User: A tyrosine sits between a cysteine and an arginine on a strand of my target, an ACT domain-containing protein from a Gemmatimonadales bacterium. How does this nanobody meet it?

Target: MHAQYTVTALTEKENSSFLRLISAMGRHRIAIESYACSTSRSGATYKHVLTVRARPEGMRRAVKQIGGYVGVLGICYRGLEENANSEKAG

Starting nanobody: EVQLVESGGGLVQPGGSLRLSCAASGRTISDYISAWFRQAPGQEREFVAGISRGDGLTLYADSVRGRFTNSRDNSKNTLYLQMNSLRAEDTAVYYCAAFKTEWYGVFKNPKAYDYWGQGTLVTVSS

Backbone model:
């Protein structure tokens, strides 16, 4: 069962964590629906915000892998929906 | 809000083990992202291990991966750090820390954490 998540990762500005982040998502079969990157409020880090679809166990494994990377200062996520077939607004 | 008290530190030989506890009171610790940090004399606080709210997903610093295990016992509102195969470089004051959030995950930056214990000293020495 796939769910939709928002993922936020905070990284150092001087590494290639973007490429590792995207590769980890692909490795764990996580579909990226959107990606945005901005400089953090301190100016010292990048803030990466993604919307993804993934199985819950794949999401946890990806977050665990990404969280262990050099230059990743933090990673967090939360669910948006868990129903792949919900009737919704629109 | 939440109060954190570390215990279980002490003197141990290289190769030995210790189990640290962080008793939480005032609030339910599983609503918090929590982490263990350590600080050796003359050094900045260093991330050791973290545990996500709710689901208990854990992360470790490279220097302790495979040797340390962190966990949470929700029935006792307590965090644990099992430290095995201890080395001289593990000597430090160990702190538990927490911040409340609706998110799951872990942060390695001490500045992310609002609540801190007073620390427990671990000395690894022959």

Model: Numbering sequentially along each chain, that is target Tyr77. The nanobody's CDR3 runs along its strand, while CDR2 lies against the helix bearing target Arg60, Val63 and Lys64. All structures and effects on binding here are computed judgments of a modelled interface, not measurements.

User: With that nanobody as the baseline, what about changing its leucine 59 to arginine and asparagine 109 to phenylalanine?

Model: Predicted binding is weaker. In CDR2, Leu59 rests against target Lys64 and Gly67, while CDR3's Asn109 grazes target Leu73. Arginine may be repelled by that lysine, but the new pose is too uncertain to tell.

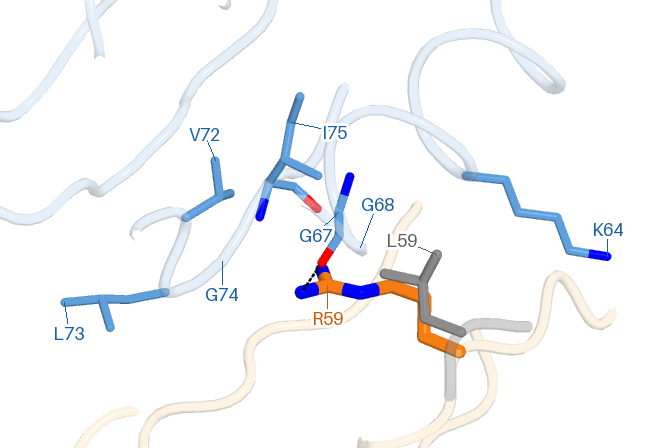
Leucine 59 to arginine near target Lys64 and Gly67, with the old side chain gray, the new orange and the target blue. The close-ups each come from a single predicted structure, whose polar contacts are dashed; a bond that most other predictions lack is treated as absent in the text.

User: Aspartate 55 to glycine, with asparagine 109 to serine?

Model: The pair is predicted to destabilize the complex. Glycine gives up Asp55's contact with target Arg60 and hydrogen bond to target Tyr77, and binder Leu57 also leaves that arginine. Ser109 remains peripheral, so the CDR2 losses seem the likelier cause.

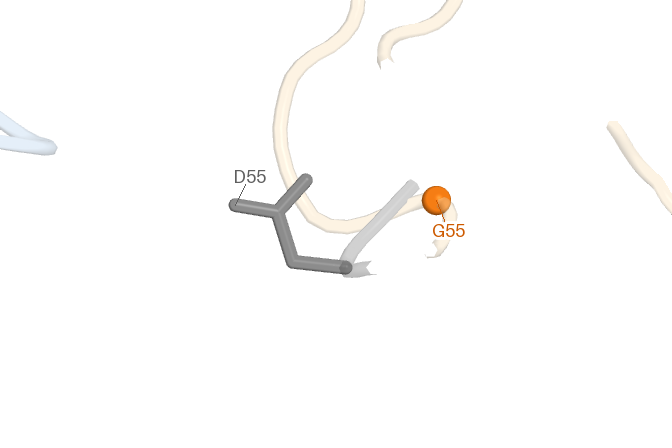
Aspartate 55 to glycine, the old binder overlaid on the new pose, with no target residue close enough to draw.

User: Leucine 57 to asparagine?

Model: Predicted binding weakens. Leucine lies against target Arg60 and Val63; asparagine hydrogen-bonds to the arginine's backbone and trades Val63 for Lys64. The new bond apparently cannot replace nonpolar packing.

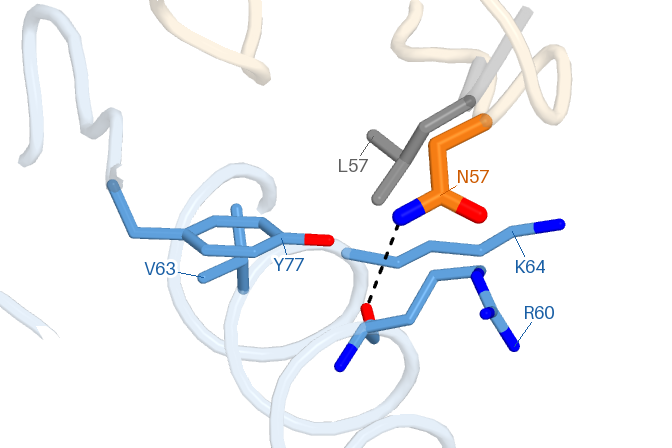
Leucine 57 to asparagine beside target Arg60, Val63 and Lys64.

User: Tryptophan 103 to proline and lysine 108 to arginine, both in CDR3?

Model: Predicted binding is much weaker, and no reliable pose emerges. Trp103 covers target Thr6, Cys76, Tyr77 and Arg78, while Lys108 hydrogen-bonds to the target backbone at Gly67, Val72 and Leu73. Losing the broad ring or enlarging the charged tip could each be responsible.

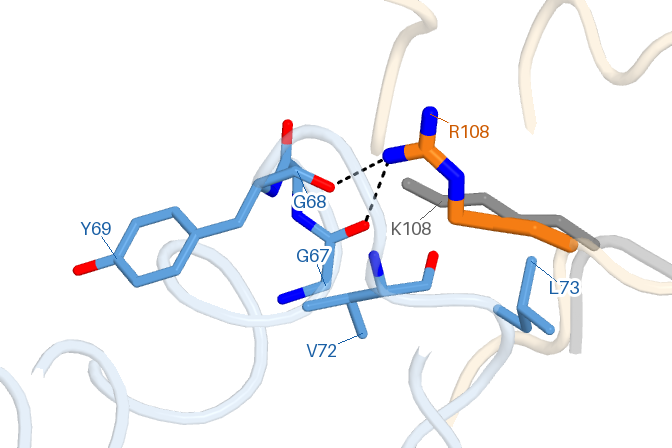
Lysine 108 to arginine near target Gly67, Val72 and Leu73.

User: Valine 106 to threonine?

Model: This is predicted to destabilize the complex. The backbone hydrogen bond to target Ile75 survives, but binder Leu59 loses touch with target Lys64. Since the side chains are similar in shape, the added polarity may be unwelcome.

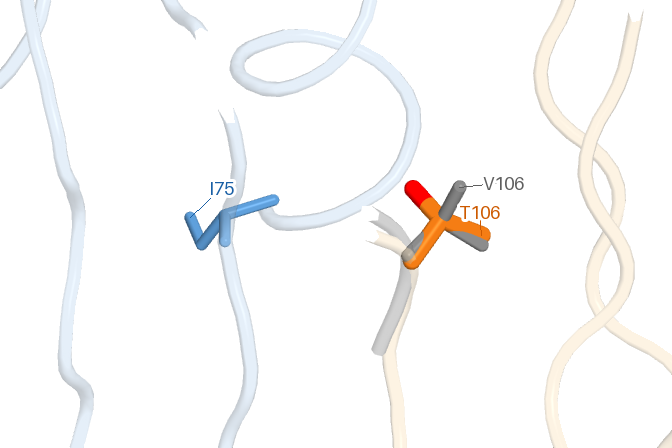
Valine 106 to threonine beside target Ile75.

User: Leucine 57 to glutamine?

Model: Predicted binding is weaker. Like asparagine, glutamine bonds to target Arg60's backbone and exchanges Val63 for Lys64. Binder Asp55 also loses its bond to target Tyr77, and binder Leu59 its contact with Lys64. Amides seem poorly suited here.

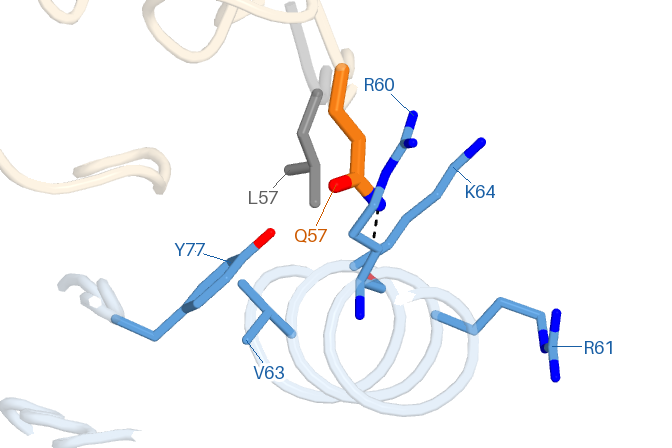
Leucine 57 to glutamine among target Arg60, Val63 and Lys64.

User: Glutamate 102 to glutamine, with asparagine 109 to serine?

Model: Predicted binding is stronger, and this design becomes the baseline. Glu102's salt bridge to target Arg78 becomes a hydrogen bond, Ser109 still only brushes target Leu73, and binder Phe107 gains contact with target Leu10. CDR3 may settle better, though neither substitution is isolated.

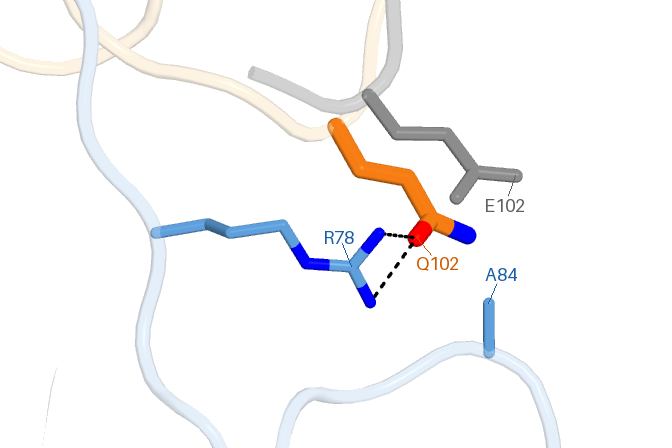
Glutamate 102 to glutamine near target Arg78 and Ala84.

User: Threonine 101 to serine?

Model: Predicted binding is weaker than the new baseline's. Neither residue consistently touches the target, so contacts offer no explanation.

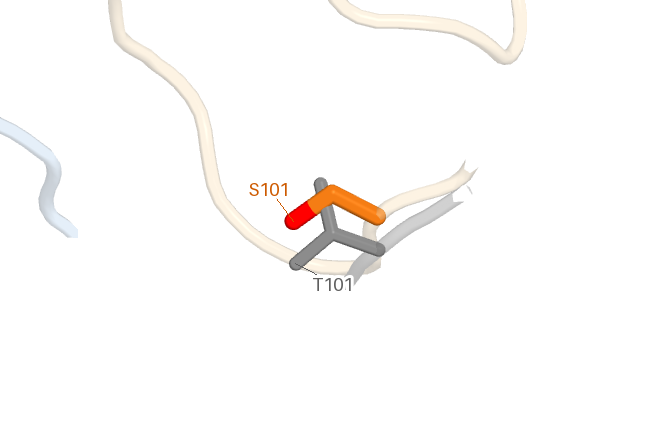
Threonine 101 to serine, with no target residue within drawing range.

User: Tyrosine 104 to phenylalanine and glycine 105 to serine?

Model: They are predicted to destabilize the complex greatly, leaving its arrangement uncertain. Tyr104 lies against target Tyr77 and pairs with its backbone; Gly105 skims target Ile75 and Cys76. The missing hydroxyl could matter, or the loop may need glycine's small size and flexibility.

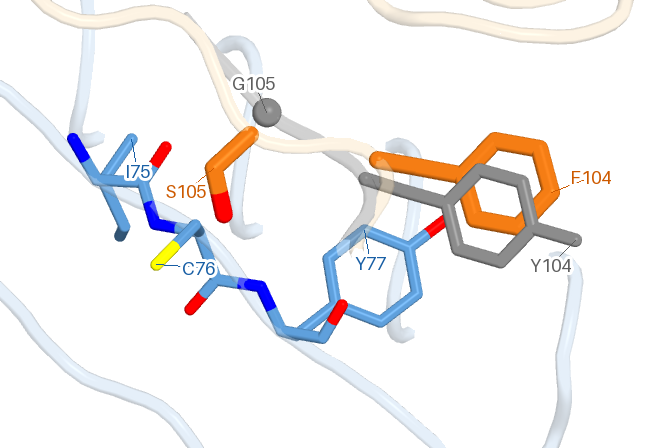
Tyrosine 104 to phenylalanine and glycine 105 to serine, overlaid on the earlier pose beside target Ile75, Cys76 and Tyr77.

User: Tyrosine 104 to asparagine, with valine 106 to isoleucine?

Model: Predicted binding weakens. Both keep their backbone bonds, to target Tyr77 and Ile75 respectively, and Asn104 still contacts Tyr77. Binder Lys108 gains a bond to target Tyr69's backbone, but binder Phe107 loses target Leu10. Asparagine's smaller surface is one possible cause.

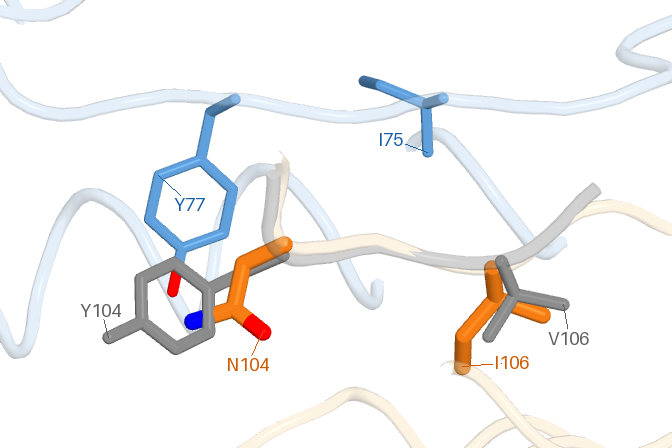
Tyrosine 104 to asparagine and valine 106 to isoleucine beside target Ile75 and Tyr77.

User: Aspartate 55 to glutamate and leucine 57 to glycine?

Model: Predicted binding is far weaker, without a dependable pose. In this baseline, Asp55 only grazes target Arg60, whereas Leu57 covers Arg60, Val63 and Lys64. Removing leucine's side chain is therefore the likelier problem.

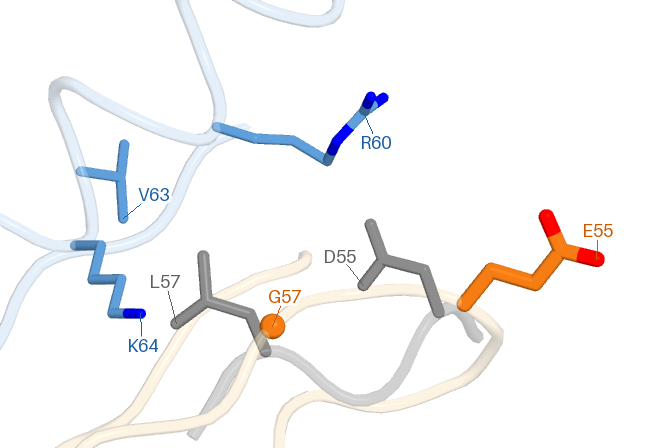
Leucine 57 to glycine and aspartate 55 to glutamate near target Arg60, Val63 and Lys64.

User: Threonine 58 to glutamate, with lysine 108 to glutamine?

Model: The design is predicted to destabilize the complex severely, and its placement is unreliable. Thr58 hardly meets target Lys64, but Lys108 bonds to the target backbone at Gly67 and Val72. Shorter, neutral glutamine may be unable to replace a positive tip among those carbonyl oxygens.

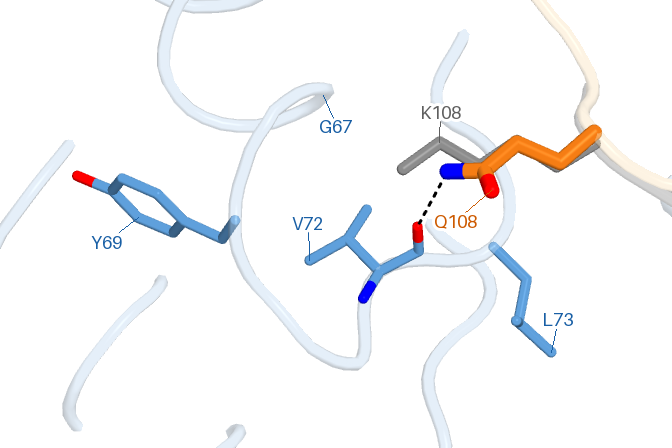
Lysine 108 to glutamine near target Gly67, Tyr69, Val72 and Leu73.

User: Tyrosine 104 to phenylalanine, this time with glycine 105 to aspartate?

Model: Predicted binding is much weaker, again with no trustworthy pose. Aspartate could crowd target Ile75 and Cys76, disturbing binder residue 104's pairing with target Tyr77. However, both glycine replacements come with Phe104, so the cause stays unresolved.

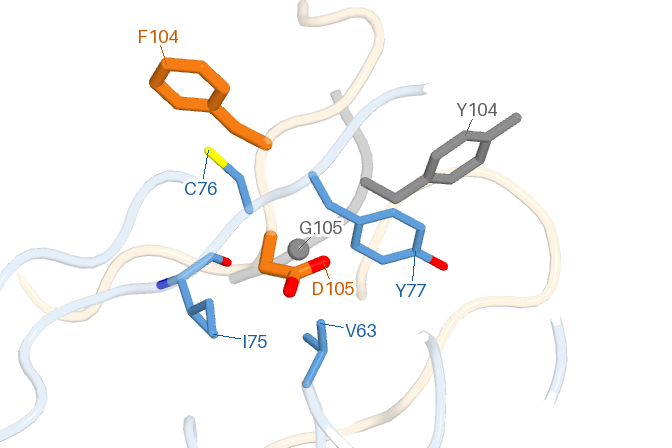
Tyrosine 104 to phenylalanine and glycine 105 to aspartate, overlaid on the earlier pose near target Ile75, Cys76 and Tyr77.

User: Leucine 57 to tryptophan?

Model: Predicted binding is about the same, so the baseline stays. Tryptophan covers target Arg60, Val63 and Lys64 just as leucine does. This patch seems to want a sizeable hydrophobic group without rewarding extra bulk.

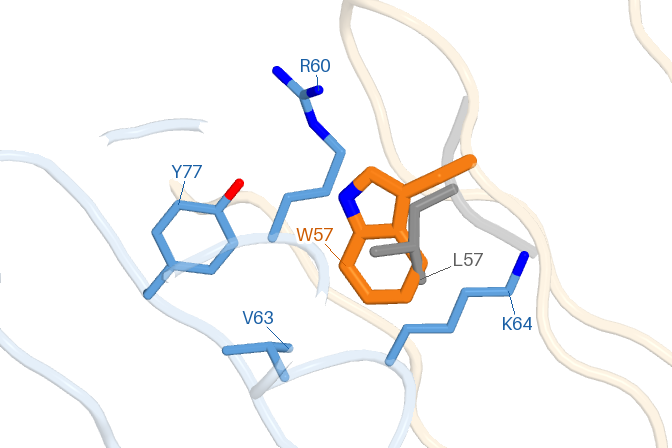
Leucine 57 to tryptophan against target Arg60, Val63 and Lys64.

User: Lysine 100 to arginine and phenylalanine 107 to isoleucine?

Model: Predicted binding is much stronger, making this the baseline. Neither residue at 100 steadily contacts the target. Ile107 keeps target Cys76 but gives up Leu10 and Gly74, while binder Lys108 and Ser109 gain bonds to the backbone of target Tyr69 and Leu73 respectively. The smaller side chain may let CDR3 sit closer, though Arg100 could contribute indirectly.

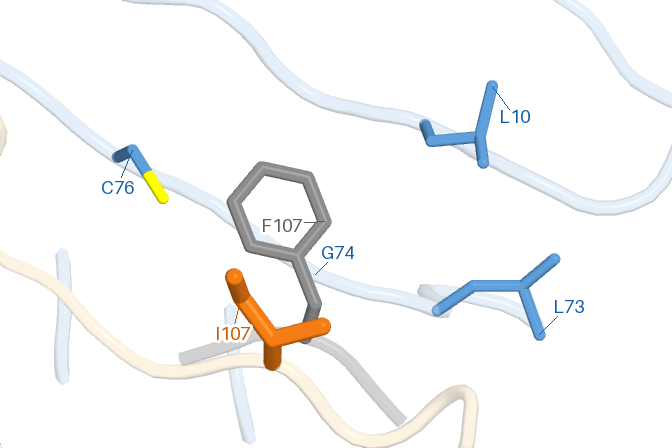
Phenylalanine 107 to isoleucine near target Leu10, Gly74 and Cys76.

User: Valine 106 to phenylalanine?

Model: This substitution is predicted to stabilize the complex and joins the baseline. The backbone bond to target Ile75 remains, and the ring now reaches target Val63 and Lys64. It probably supplies nonpolar packing against the helix that valine, threonine and isoleucine are too short to make.

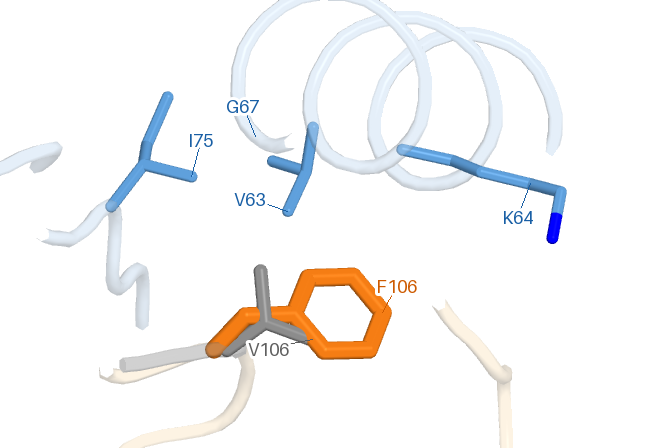
Valine 106 to phenylalanine among target Val63, Lys64 and Ile75.

User: Glutamine 102 to glutamate, with tryptophan 103 to tyrosine?

Model: Predicted binding is essentially unchanged, and neither is kept. Either residue at 102 now only skims target Arg78. Tyrosine loses target Thr6 but still covers Cys76, Tyr77 and Arg78, suggesting that a smaller aromatic ring can serve.

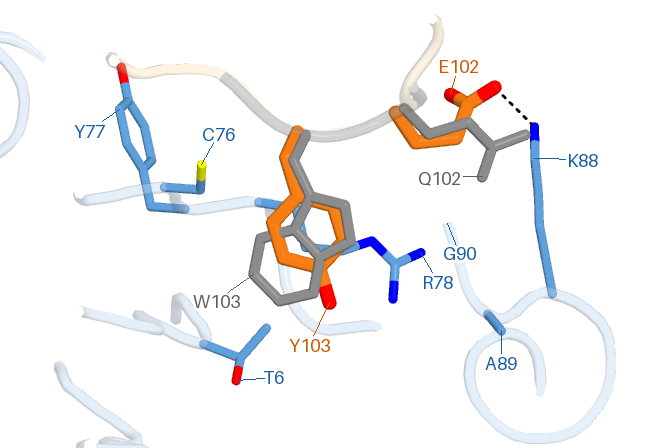
Tryptophan 103 to tyrosine and glutamine 102 to glutamate near target Thr6, Cys76, Tyr77 and Arg78.

User: Aspartate 55 to glutamate and threonine 58 to glutamate?

Model: Predicted binding holds level, so the baseline stands. Glu55 drops the salt bridge Asp55 now makes with target Arg60, while residue 58 keeps its backbone bond to target Lys64. Tolerance of both points toward Gly57 and Gln108 as the trouble in their earlier pairings, although the baseline differs.

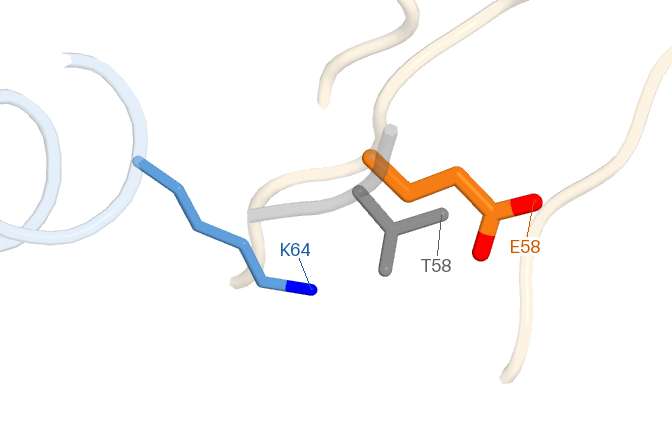
Threonine 58 to glutamate beside target Lys64.

User: Which design is best overall?

Model: The one carrying Arg100, Gln102, Phe106, Ile107 and Ser109. Its predicted binding is far stronger than the starting nanobody's, with a confidently modelled interface.

Final nanobody: EVQLVESGGGLVQPGGSLRLSCAASGRTISDYISAWFRQAPGQEREFVAGISRGDGLTLYADSVRGRFTNSRDNSKNTLYLQMNSLRAEDTAVYYCAAFRTQWYGFIKSPKAYDYWGQGTLVTVSS

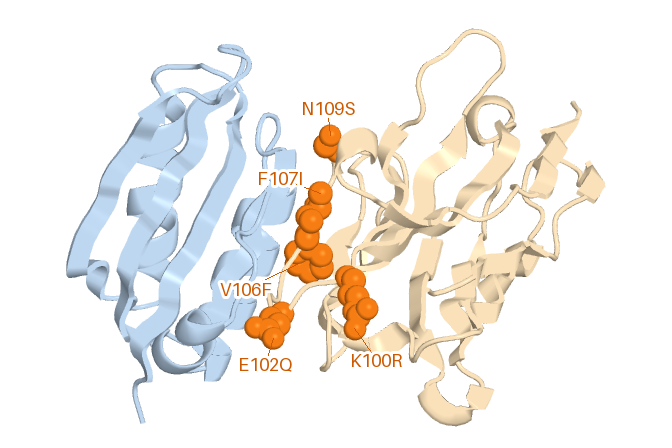
The final complex, target pale blue and binder pale orange, with side chains that differ from the start as orange spheres.

User: What does this target want from a binder?

Model: The predictions favor a CDR3 whose backbone pairs with target Leu73, Ile75 and Tyr77. Along it, they favor an aromatic residue at binder position 103, Phe106 reaching the helix, and Ile107 against target Cys76, supported only in combination with Arg100. Lys108 seems suited to the target backbone at Gly67, Tyr69 and Val72. In CDR2, they favor leucine or tryptophan at 57 and retaining Leu59, both against the helix around target Lys64. The salt bridges from binder positions 55 and 102 appear dispensable.

They disfavor amides at binder position 57, serine at 101 and threonine at 106. Designs with glycine at 55 or 57, proline at 103, or replacements for Leu59, Tyr104, Gly105 or Lys108 also have weaker predicted binding, though each of those changes comes paired with another.